# Designing a Minibinder for Ribosomal Protein uS2

The surface this binder covers runs from a helix at the start of the target chain, across a loop, to a pair of strands and the turn between them. It mixes hydrophobic side chains with charged ones and belongs to uS2, a protein of the bacterial small ribosomal subunit.

Target sequence: MADQTIKQLLEAGAHFGHQTRRWNPQMRPYIFGARSGIHVIDLTQTAEQLEEAEKAACKIAEDGGSVLFVGTKRQAQAIIKKEAEAAGMPYVTERWLGGLLTNFRTIRSRVERLKELEAGLESGDFAGKYNKKEVLDLTNEKNHLERIFGGIKKMDELPKAVFVVDMTRDHIAIAEARNLGLTVIGVADSNANPDLADYPIAANDDAIKSIQLITGRIAAAVAEGAKLHAQKAPVEDAKEDTKKEGEVK

Starting binder: HLSKKEIEKKVKKLEKEAKKESEKAVKELKKKGELNEEGREEAAMKILDKMLFKLLEILSGQDEKVFLKEFKKNQKNLVDIIFDVMDDN

This is the structural model for those sequences.
């Protein structure tokens, strides 16, 4: 299992740290060569961290919690959206607005406005009430809100955890999550402070293959947990009360 | 499955290859006038990547505990060998 994980990580290029001279000394336990400008990440530690992060993500989802997927870095945006949607989880890709978690009530009102605009435009109600210019203005507002808040439309409550691809870029998301006591899972490249995550994953955060492998593994773990959660919640629907009366075995 | 002795033999050969390839790359960079920080970095990354894939082949089929122990140790050794050559030039 770990040998297969290390093979995947090596194939994805996860072992080459970000090509920058500004590394974070807290990454020293995970990096072999801080000289010659190259930071080679110890893939045995990456594999262990990824497996621990998967277990944590699965457990959070199994307990009914959600994981907010965060990746505003350009090469992460499509991957985060795709993987979060496949796992049925919220995401942030356009940009992180300060207060998204710590001022959640204000964010929720903007999401409710987005839902109102969508409903009115789809039903045709706005076309029956407003002139063409007003409908165009409403459409433009909807498109603006969708770009910013589309990934959290279904996030009615705060998540239990955040998954962050680039901890340095999205440090505000991490700071907000920590203030609220949420679990932080983060990809920690050579320039990141891994101590800010509960589950750091020391790995390249820039190469598309590395982001795709790690995000896909976390999303799959979340999806498995969500599946287990659904199995544990026996639901007695009123509609099913009559279904068995005709079956005599 | 390779024995411990066979692994050690193949890894020592791999270490010699890593050193030779690093020395060759430095020579090529000098000849091209590209022996600078960027050139050394690119060469080191290419050589390490090649050596780590070969290390995976050597350790293929080993028990997980043996694989992890040997991979961690030899990953570090290969990094040290390659960087020592690059830093000395």
């Amino acid at each position: 299992m770990a040998d297969q994980t290390i093979k995947q990580l090596l194939e994805a290029g996860a072992h080459f740290g970000h090509q920058t001279r500004r590394w974070n000394p807290q990454m020293r336990p995970y990096i072999f060569g801080a000289r010659s400008g190259i930071h080679v990440i110890d893939l045995t530690q990456t594999a262990e961290q990824l497996e621990e992060a998967e277990k944590a993500a699965c457990k959070i989802a199994e307990d009914g919690g959600s994981v907010l997927f965060v990746g505003t870095k350009r090469q992460a945006q499509a991957i985060i959206k795709k993987e979060a949607e496949a796992a049925g989880m919220p995401y942030v890709t356009e940009r992180w607005l300060g207060g998204l978690l710590t001022n959640f009530r204000t964010i929720r009102s903007r999401v409710e406005r987005l839902k109102e605009l969508e409903a009115g435009l789809e039903s045709g109600d706005f076309a029956g009430k407003y002139n063409k210019k007003e409908v165009l203005d409403l459409t433009n507002e909807k498109n603006h809100l969708e770009r910013i808040f589309g990934g959290i439309k279904k996030m009615d409550e705060l998540p239990k955890a955040v998954f962050v691809v680039d901890m340095t870029r999205d440090h505000i998301a991490i700071a907000e999550a920590r203030n609220l006591g949420l679990t932080v899972i983060g990809v920690a490249d050579s320039n990141a402070n891994p101590d800010l995550a509960d589950y750091p994953i020391a790995a390249n955060d820039d190469a598309i293959k590395s982001i795709q492998l790690i995000t896909g593994r976390i999303a799959a773990a979340v999806a498995e947990g969500a599946k287990l959660h659904a199995q544990k919640a026996p639901v007695e629907d009123a509609k099913e009360d009559t279904k068995k009366e005709g079956e005599v075995k | 499955h390779l024995s411990k002795k066979e692994i050690e033999k193949k890894v020592k050969k791999l270490e010699k290859e890593a050193k030779k390839e690093s020395e060759k790359a430095v020579k090529e960079l000098k000849k091209k006038g590209e022996l600078n920080e960027e050139g050394r970095e690119e060469a080191a990354m290419k050589i390490l990547d090649k050596m780590l894939f070969k290390l995976l082949e050597i350790l293929s089929g080993q028990d997980e505990k043996v694989f992890l122990k040997e991979f961690k140790k030899n990953q570090k050794n290969l990094v040290d060998i390659i960087f020592d050559v690059m830093d000395d030039n």

The binder has 89 residues and meets the target with its second and third helices. Every structure and binding effect here is inferred by computation, and none is observed in an experiment. Each design makes a substitution in the template, meaning the best binder so far, and is compared with it.

## 1. E41Q

Q: What does E41Q, which removes a charge from the binder's second helix, do?

A: Predicted binding is stronger. The glutamate rests against target S36 and I38. Glutamine keeps the I38 contact and hydrogen-bonds to the backbone of S36, plausibly because its amide can donate a hydrogen bond where a carboxylate cannot. Binder Q75 also trades its bond to target D42 for one to the backbone of target I41. This design becomes the template.

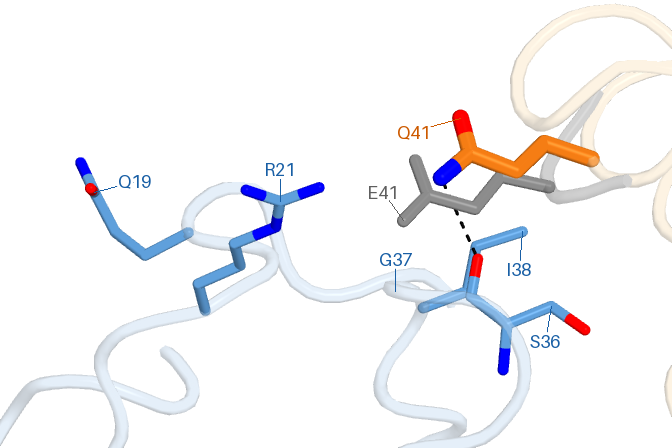
E41Q near target S36 and I38, with the old side chain gray, the new one orange and target residues blue. Each close-up shows one of several predicted models, with close polar atoms joined by dashes; a bond that most other predictions lack is treated as absent in the text.

## 2. F53V

Q: How does F53V, a smaller side chain on the second helix, compare?

A: It ranks about the same. Phenylalanine lies against target L10 and E11, while valine only grazes L10. The ring's contacts appear to contribute little, and the template stays.

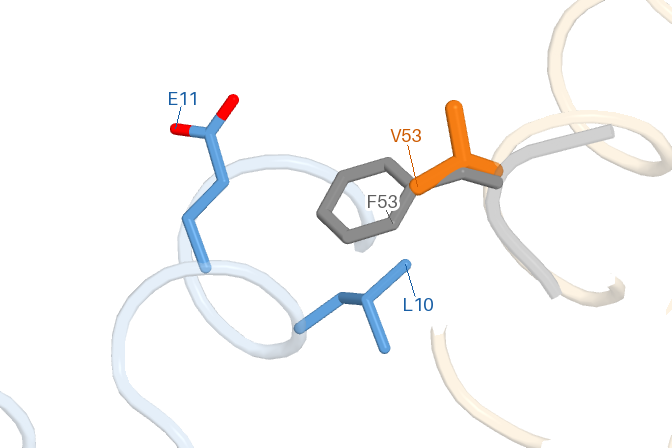
F53V beside target L10 and E11.

## 3. M86S

Q: What follows from M86S, near the end of the third helix?

A: The prediction comes out about level. Methionine and serine both make only glancing contact with target S36, so there is probably little to lose. Binder Q75 switches back from the target's I41 backbone to D42. The serine is not kept.

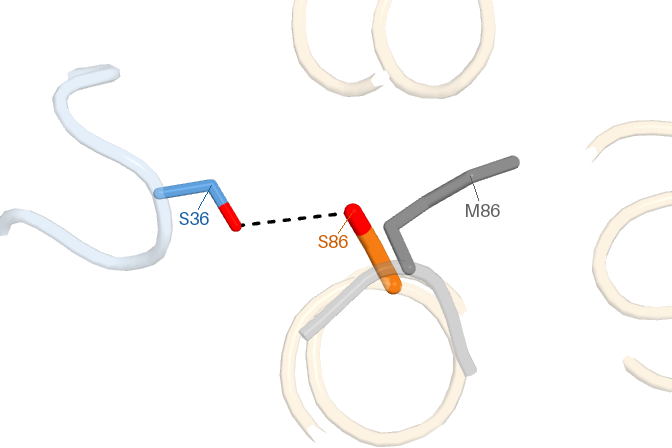
M86S near target S36.

## 4. F71A

Q: And F71A, which trims a ring on the third helix to a methyl group?

A: Predicted binding is far weaker. Phenylalanine sits against target I6 and T44, whereas alanine scarcely reaches T44. Binder L56 picks up contact with I6, and Q75 again switches to D42, but the ring's hydrophobic packing seems to go unreplaced. The template keeps F71.

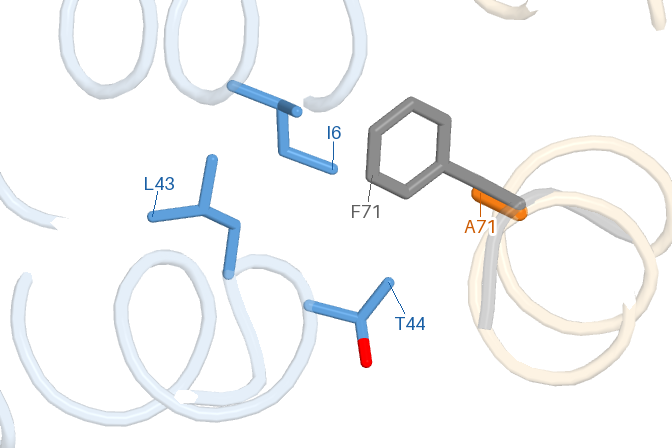
F71A among target I6, L43 and T44.

## 5. F53Y

Q: What happens when F53Y adds a hydroxyl to the binder's ring?

A: Predicted binding is essentially unchanged. Tyrosine covers target L10 and E11 as phenylalanine does, and the hydroxyl finds no new hydrogen bond with the target. The template is unaltered.

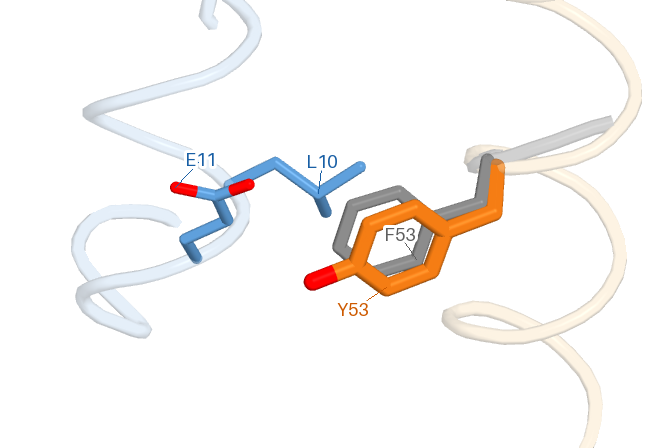
F53Y alongside target L10 and E11.

## 6. L56A

Q: Where does L56A, further along the second helix, leave the binder?

A: It ranks worse and is dropped. Both side chains touch target K7, binder S60 gains a hydrogen bond to target D3, and Q75 switches to D42, so the contacts do not readily explain the decline. Leucine may bury more surface against the target's first helix, or support the binder's own fold.

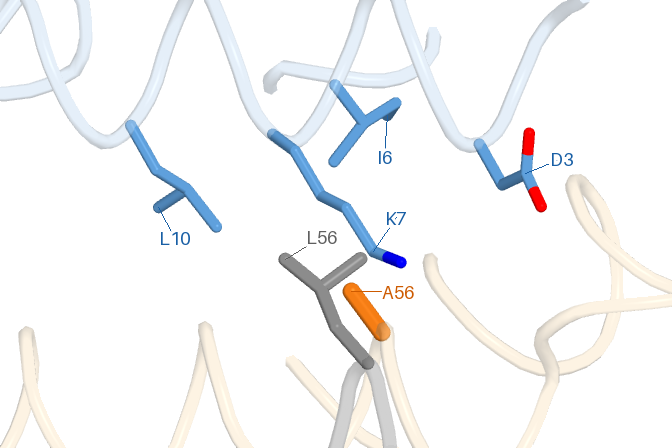
L56A facing target D3, I6, K7 and L10.

## 7. K72M

Q: What is the effect of K72M, a long neutral side chain in place of a positive one on the third helix?

A: The design comes out far behind in the prediction. Lysine lies along target D42 and T44 and forms a salt bridge with D42. Methionine retains only T44, and binder Q75 loses its bond to the target's I41 backbone. The likeliest cause is that D42 is left without a countercharge. K72 stays.

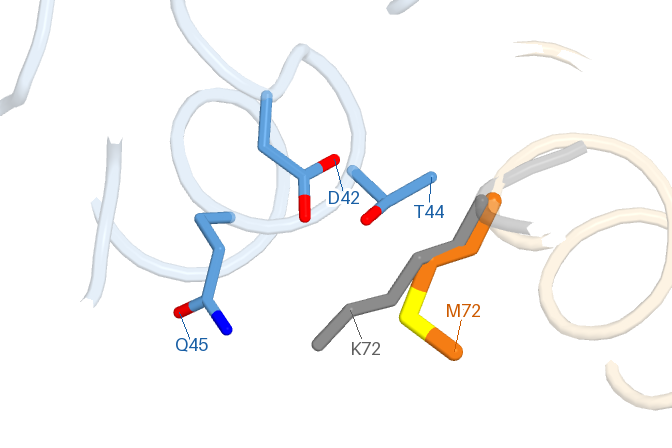
K72M near target D42, T44 and Q45.

## 8. Q75M

Q: One helical turn away, how does Q75M fare?

A: It is superior by the score. Glutamine touches target F32 and hydrogen-bonds to the backbone of target I41 and L43. Methionine gives up those bonds, keeps F32 and reaches target H15. A flexible nonpolar chain against these rings seems worth more than the bonds, one of which comes and goes in earlier designs. The template now carries E41Q + Q75M.

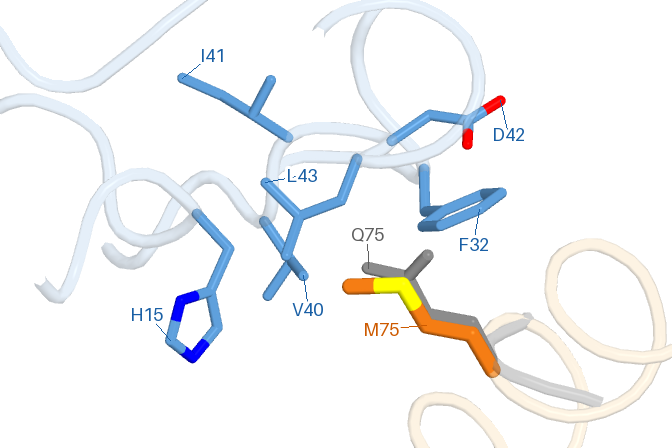
Q75M with target H15, F32 and V40 through L43.

## 9. F53Y

Q: What does F53Y do now that the template has M75?

A: Again the rank hardly moves. Either ring rests on target L10 and E11, which suggests that this site is indifferent to the hydroxyl in both backgrounds. F53 remains.

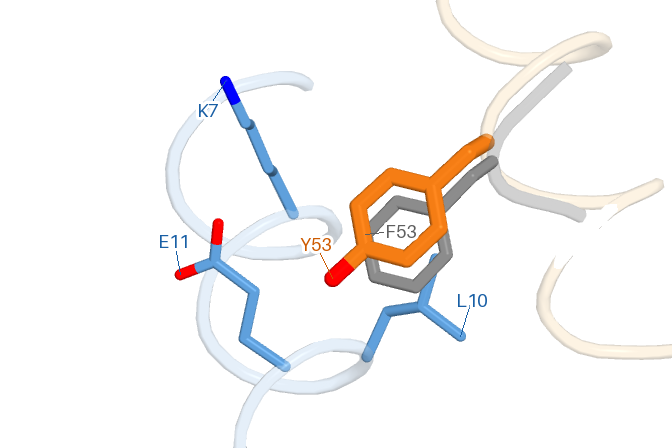
F53Y next to target K7, L10 and E11.

## 10. M75L

Q: How does M75L, an exchange of one nonpolar side chain for another, turn out?

A: It is inferior by the score. Leucine holds on to target F32 but loses H15, a contact glutamine also lacks. Hydrophobicity alone is apparently insufficient, and methionine's unbranched reach may be what suits the site. M75 is retained.

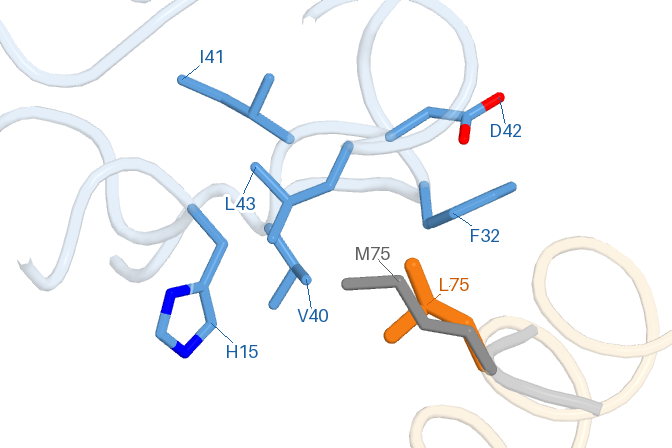
M75L amid target H15, F32 and V40 through L43.

## 11. D80Y

Q: What comes of D80Y, an aromatic ring in place of an acid on the third helix?

A: Predicted binding stays about the same. The aspartate's salt bridge with target R35 gives way to light contact with target F32, G33 and R35. Binder D87 gains packing against R35, and with D84 also nearby, the arginine probably has partners to spare. The template stands.

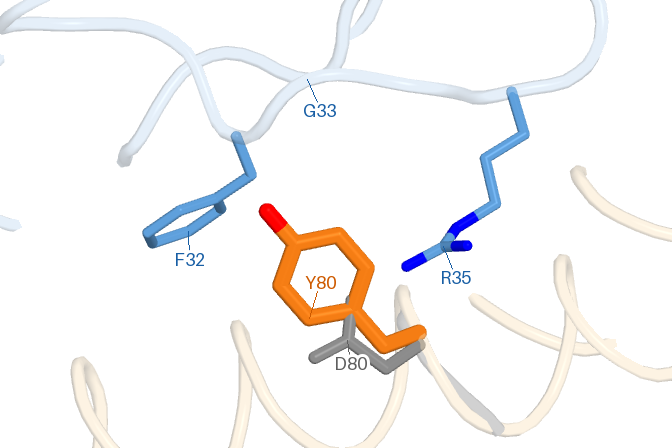
D80Y near target F32, G33 and R35.

## 12. R40L

Q: What about R40L, on the binder's second helix?

A: It comes out roughly even in the prediction. Neither arginine nor leucine makes lasting contact with the target, which probably explains the indifference. The substitution is not carried forward.

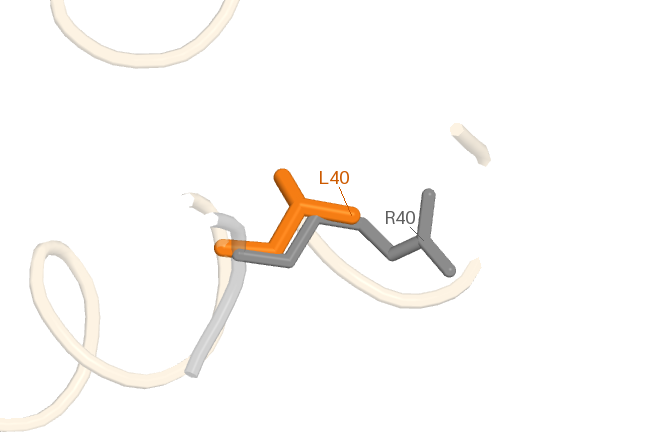
R40L, with no target residue close enough to draw.

## 13. K72R

Q: How does K72R, which changes the shape of the positive group, compare?

A: The two rank about equally. Like lysine in this template, arginine touches target F32, D42 and T44 and keeps the salt bridge with D42. Read beside K72M, this suggests that the charge matters more than which residue supplies it. A close approach between two acids, binder E64 and target E51, also disappears without evident benefit. The template keeps lysine.

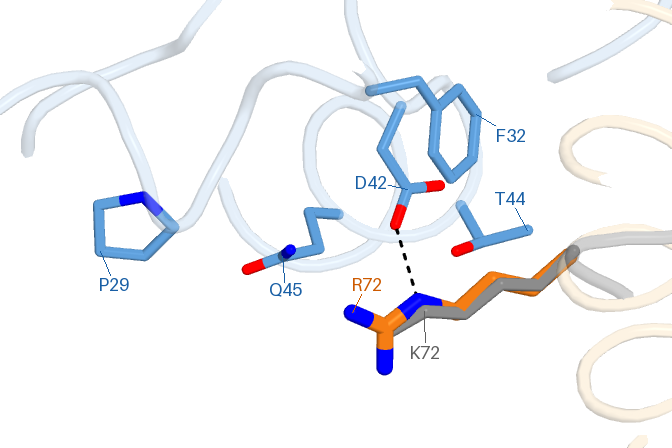
K72R with target F32, D42 and T44.

## 14. D49I

Q: What results from D49I, which makes a polar position on the second helix hydrophobic?

A: Predicted binding is weaker. Aspartate hydrogen-bonds to target H15 and touches F16, and isoleucine keeps only F16. Other pairings also go: binder L48 with F16, binder M75 with H15, and the salt bridge from binder E37 to target R21. The hydrogen bond may help seat this whole loop against the binder. D49 stays.

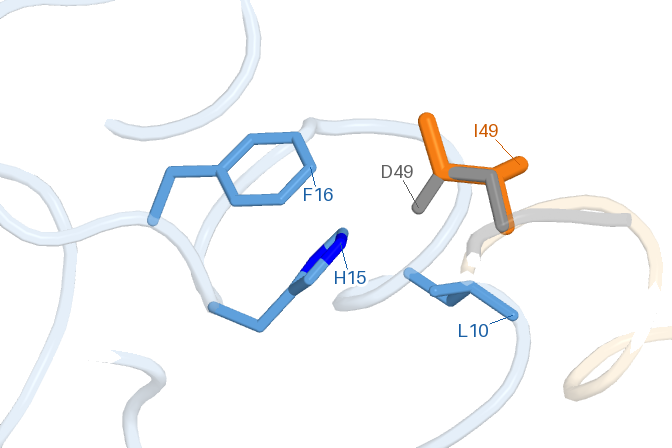
D49I beside target L10, H15 and F16.

## 15. K76Y

Q: What happens when K76Y sets a ring from the third helix beside target F32?

A: The design ranks worse. Lysine and tyrosine both lie against F32, and no other contact changes, so the contacts leave this result unexplained. Pairing aromatic rings is no guarantee of a gain, and the template keeps K76.

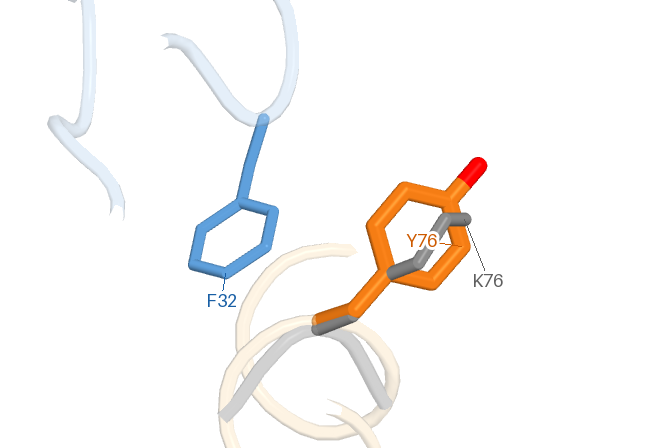
K76Y next to target F32.

## 16. D87L

Q: How does the binder respond to D87L, close to its C-terminus?

A: It is about level by the score. Aspartate forms a salt bridge with target R35 and a hydrogen bond with S36, while leucine merely brushes these and I38. Binder D88 takes up a salt bridge with R35, perhaps compensating, and binder E64 no longer crowds target E51. The leucine is not adopted.

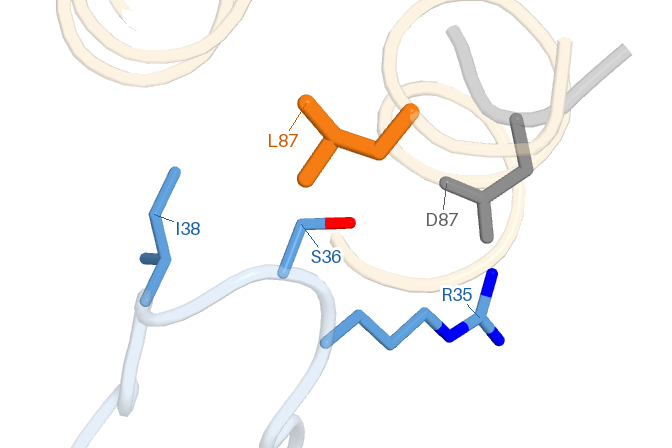
D87L near target R35, S36 and I38.

## 17. F67V

Q: What does F67V, a smaller side chain early in the third helix, do?

A: It comes out behind in the prediction. Phenylalanine spans target A2, D3 and I6, but valine reaches only D3. Binder L56 gains contact with I6, as it does with F71A, yet that apparently cannot replace the ring's coverage. F67 is retained.

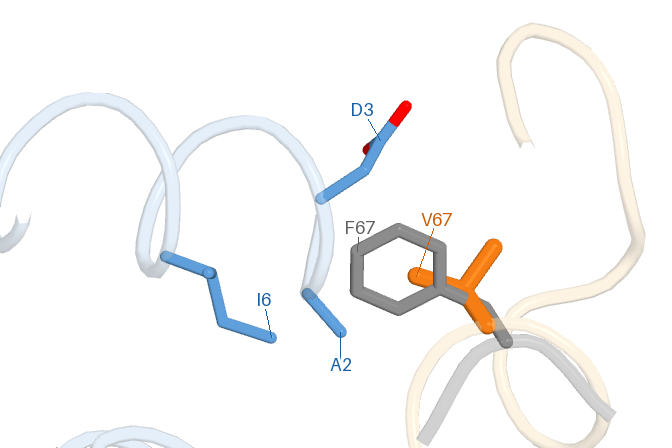
F67V facing target A2, D3 and I6.

## 18. E37K

Q: Where does E37K, a charge reversal on the second helix, rank?

A: About level with the template, which stays as it is. The glutamate's salt bridge with target R21 is lost, and lysine finds no stable partner on the target. That bridge may be worth little, although binder E64 also stops crowding target E51, which could offset the loss.

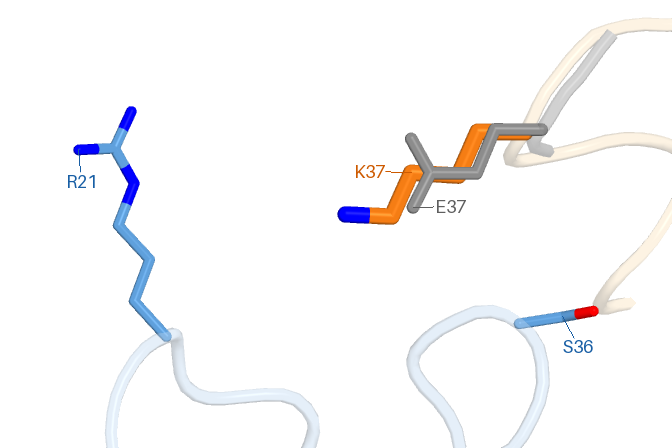
E37K near target R21 and S36.

## What the target wants from a binder

The best design overall carries E41Q + Q75M. It ranks far better than the starting binder, and its interface is predicted with confidence.

Final binder: HLSKKEIEKKVKKLEKEAKKESEKAVKELKKKGELNEEGRQEAAMKILDKMLFKLLEILSGQDEKVFLKEFKKNMKNLVDIIFDVMDDN

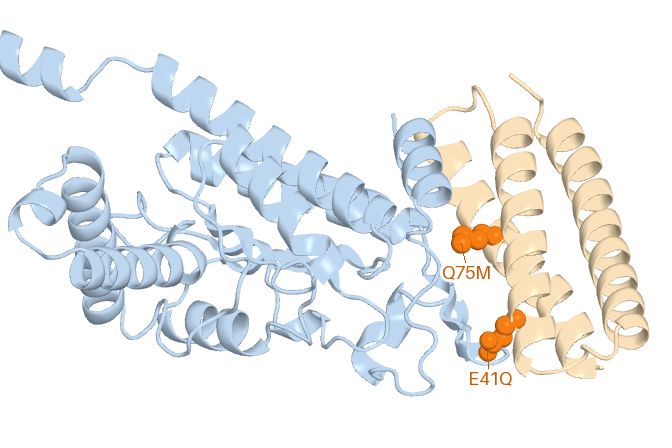
The final complex, with the target pale blue, the binder pale orange and the side chains changed from the start as orange spheres.

The predictions favor bulky hydrophobic side chains over the target's first helix and T44: binder F71 above all, along with F67 and L56. Binder M45, L48, L52 and V79 also cover nonpolar target residues, though no design tests them. At binder position 75, methionine, reaching target H15 and F32, is preferred to glutamine or leucine.

Among polar contacts, the predictions favor lysine or arginine at binder position 72 opposite target D42, aspartate at 49 for target H15, and glutamine at 41 for the backbone of target S36. Binder positions 37, 40, 53, 80, 86 and 87 tolerate the single substitutions tried, although the acids around target R35 may be covering for one another.

The changes to avoid, by these predictions, are shrinking binder positions 56, 67 or 71, removing the positive charge at 72, replacing the hydrogen-bonding side chain at 49 with a nonpolar one, and placing tyrosine at 76.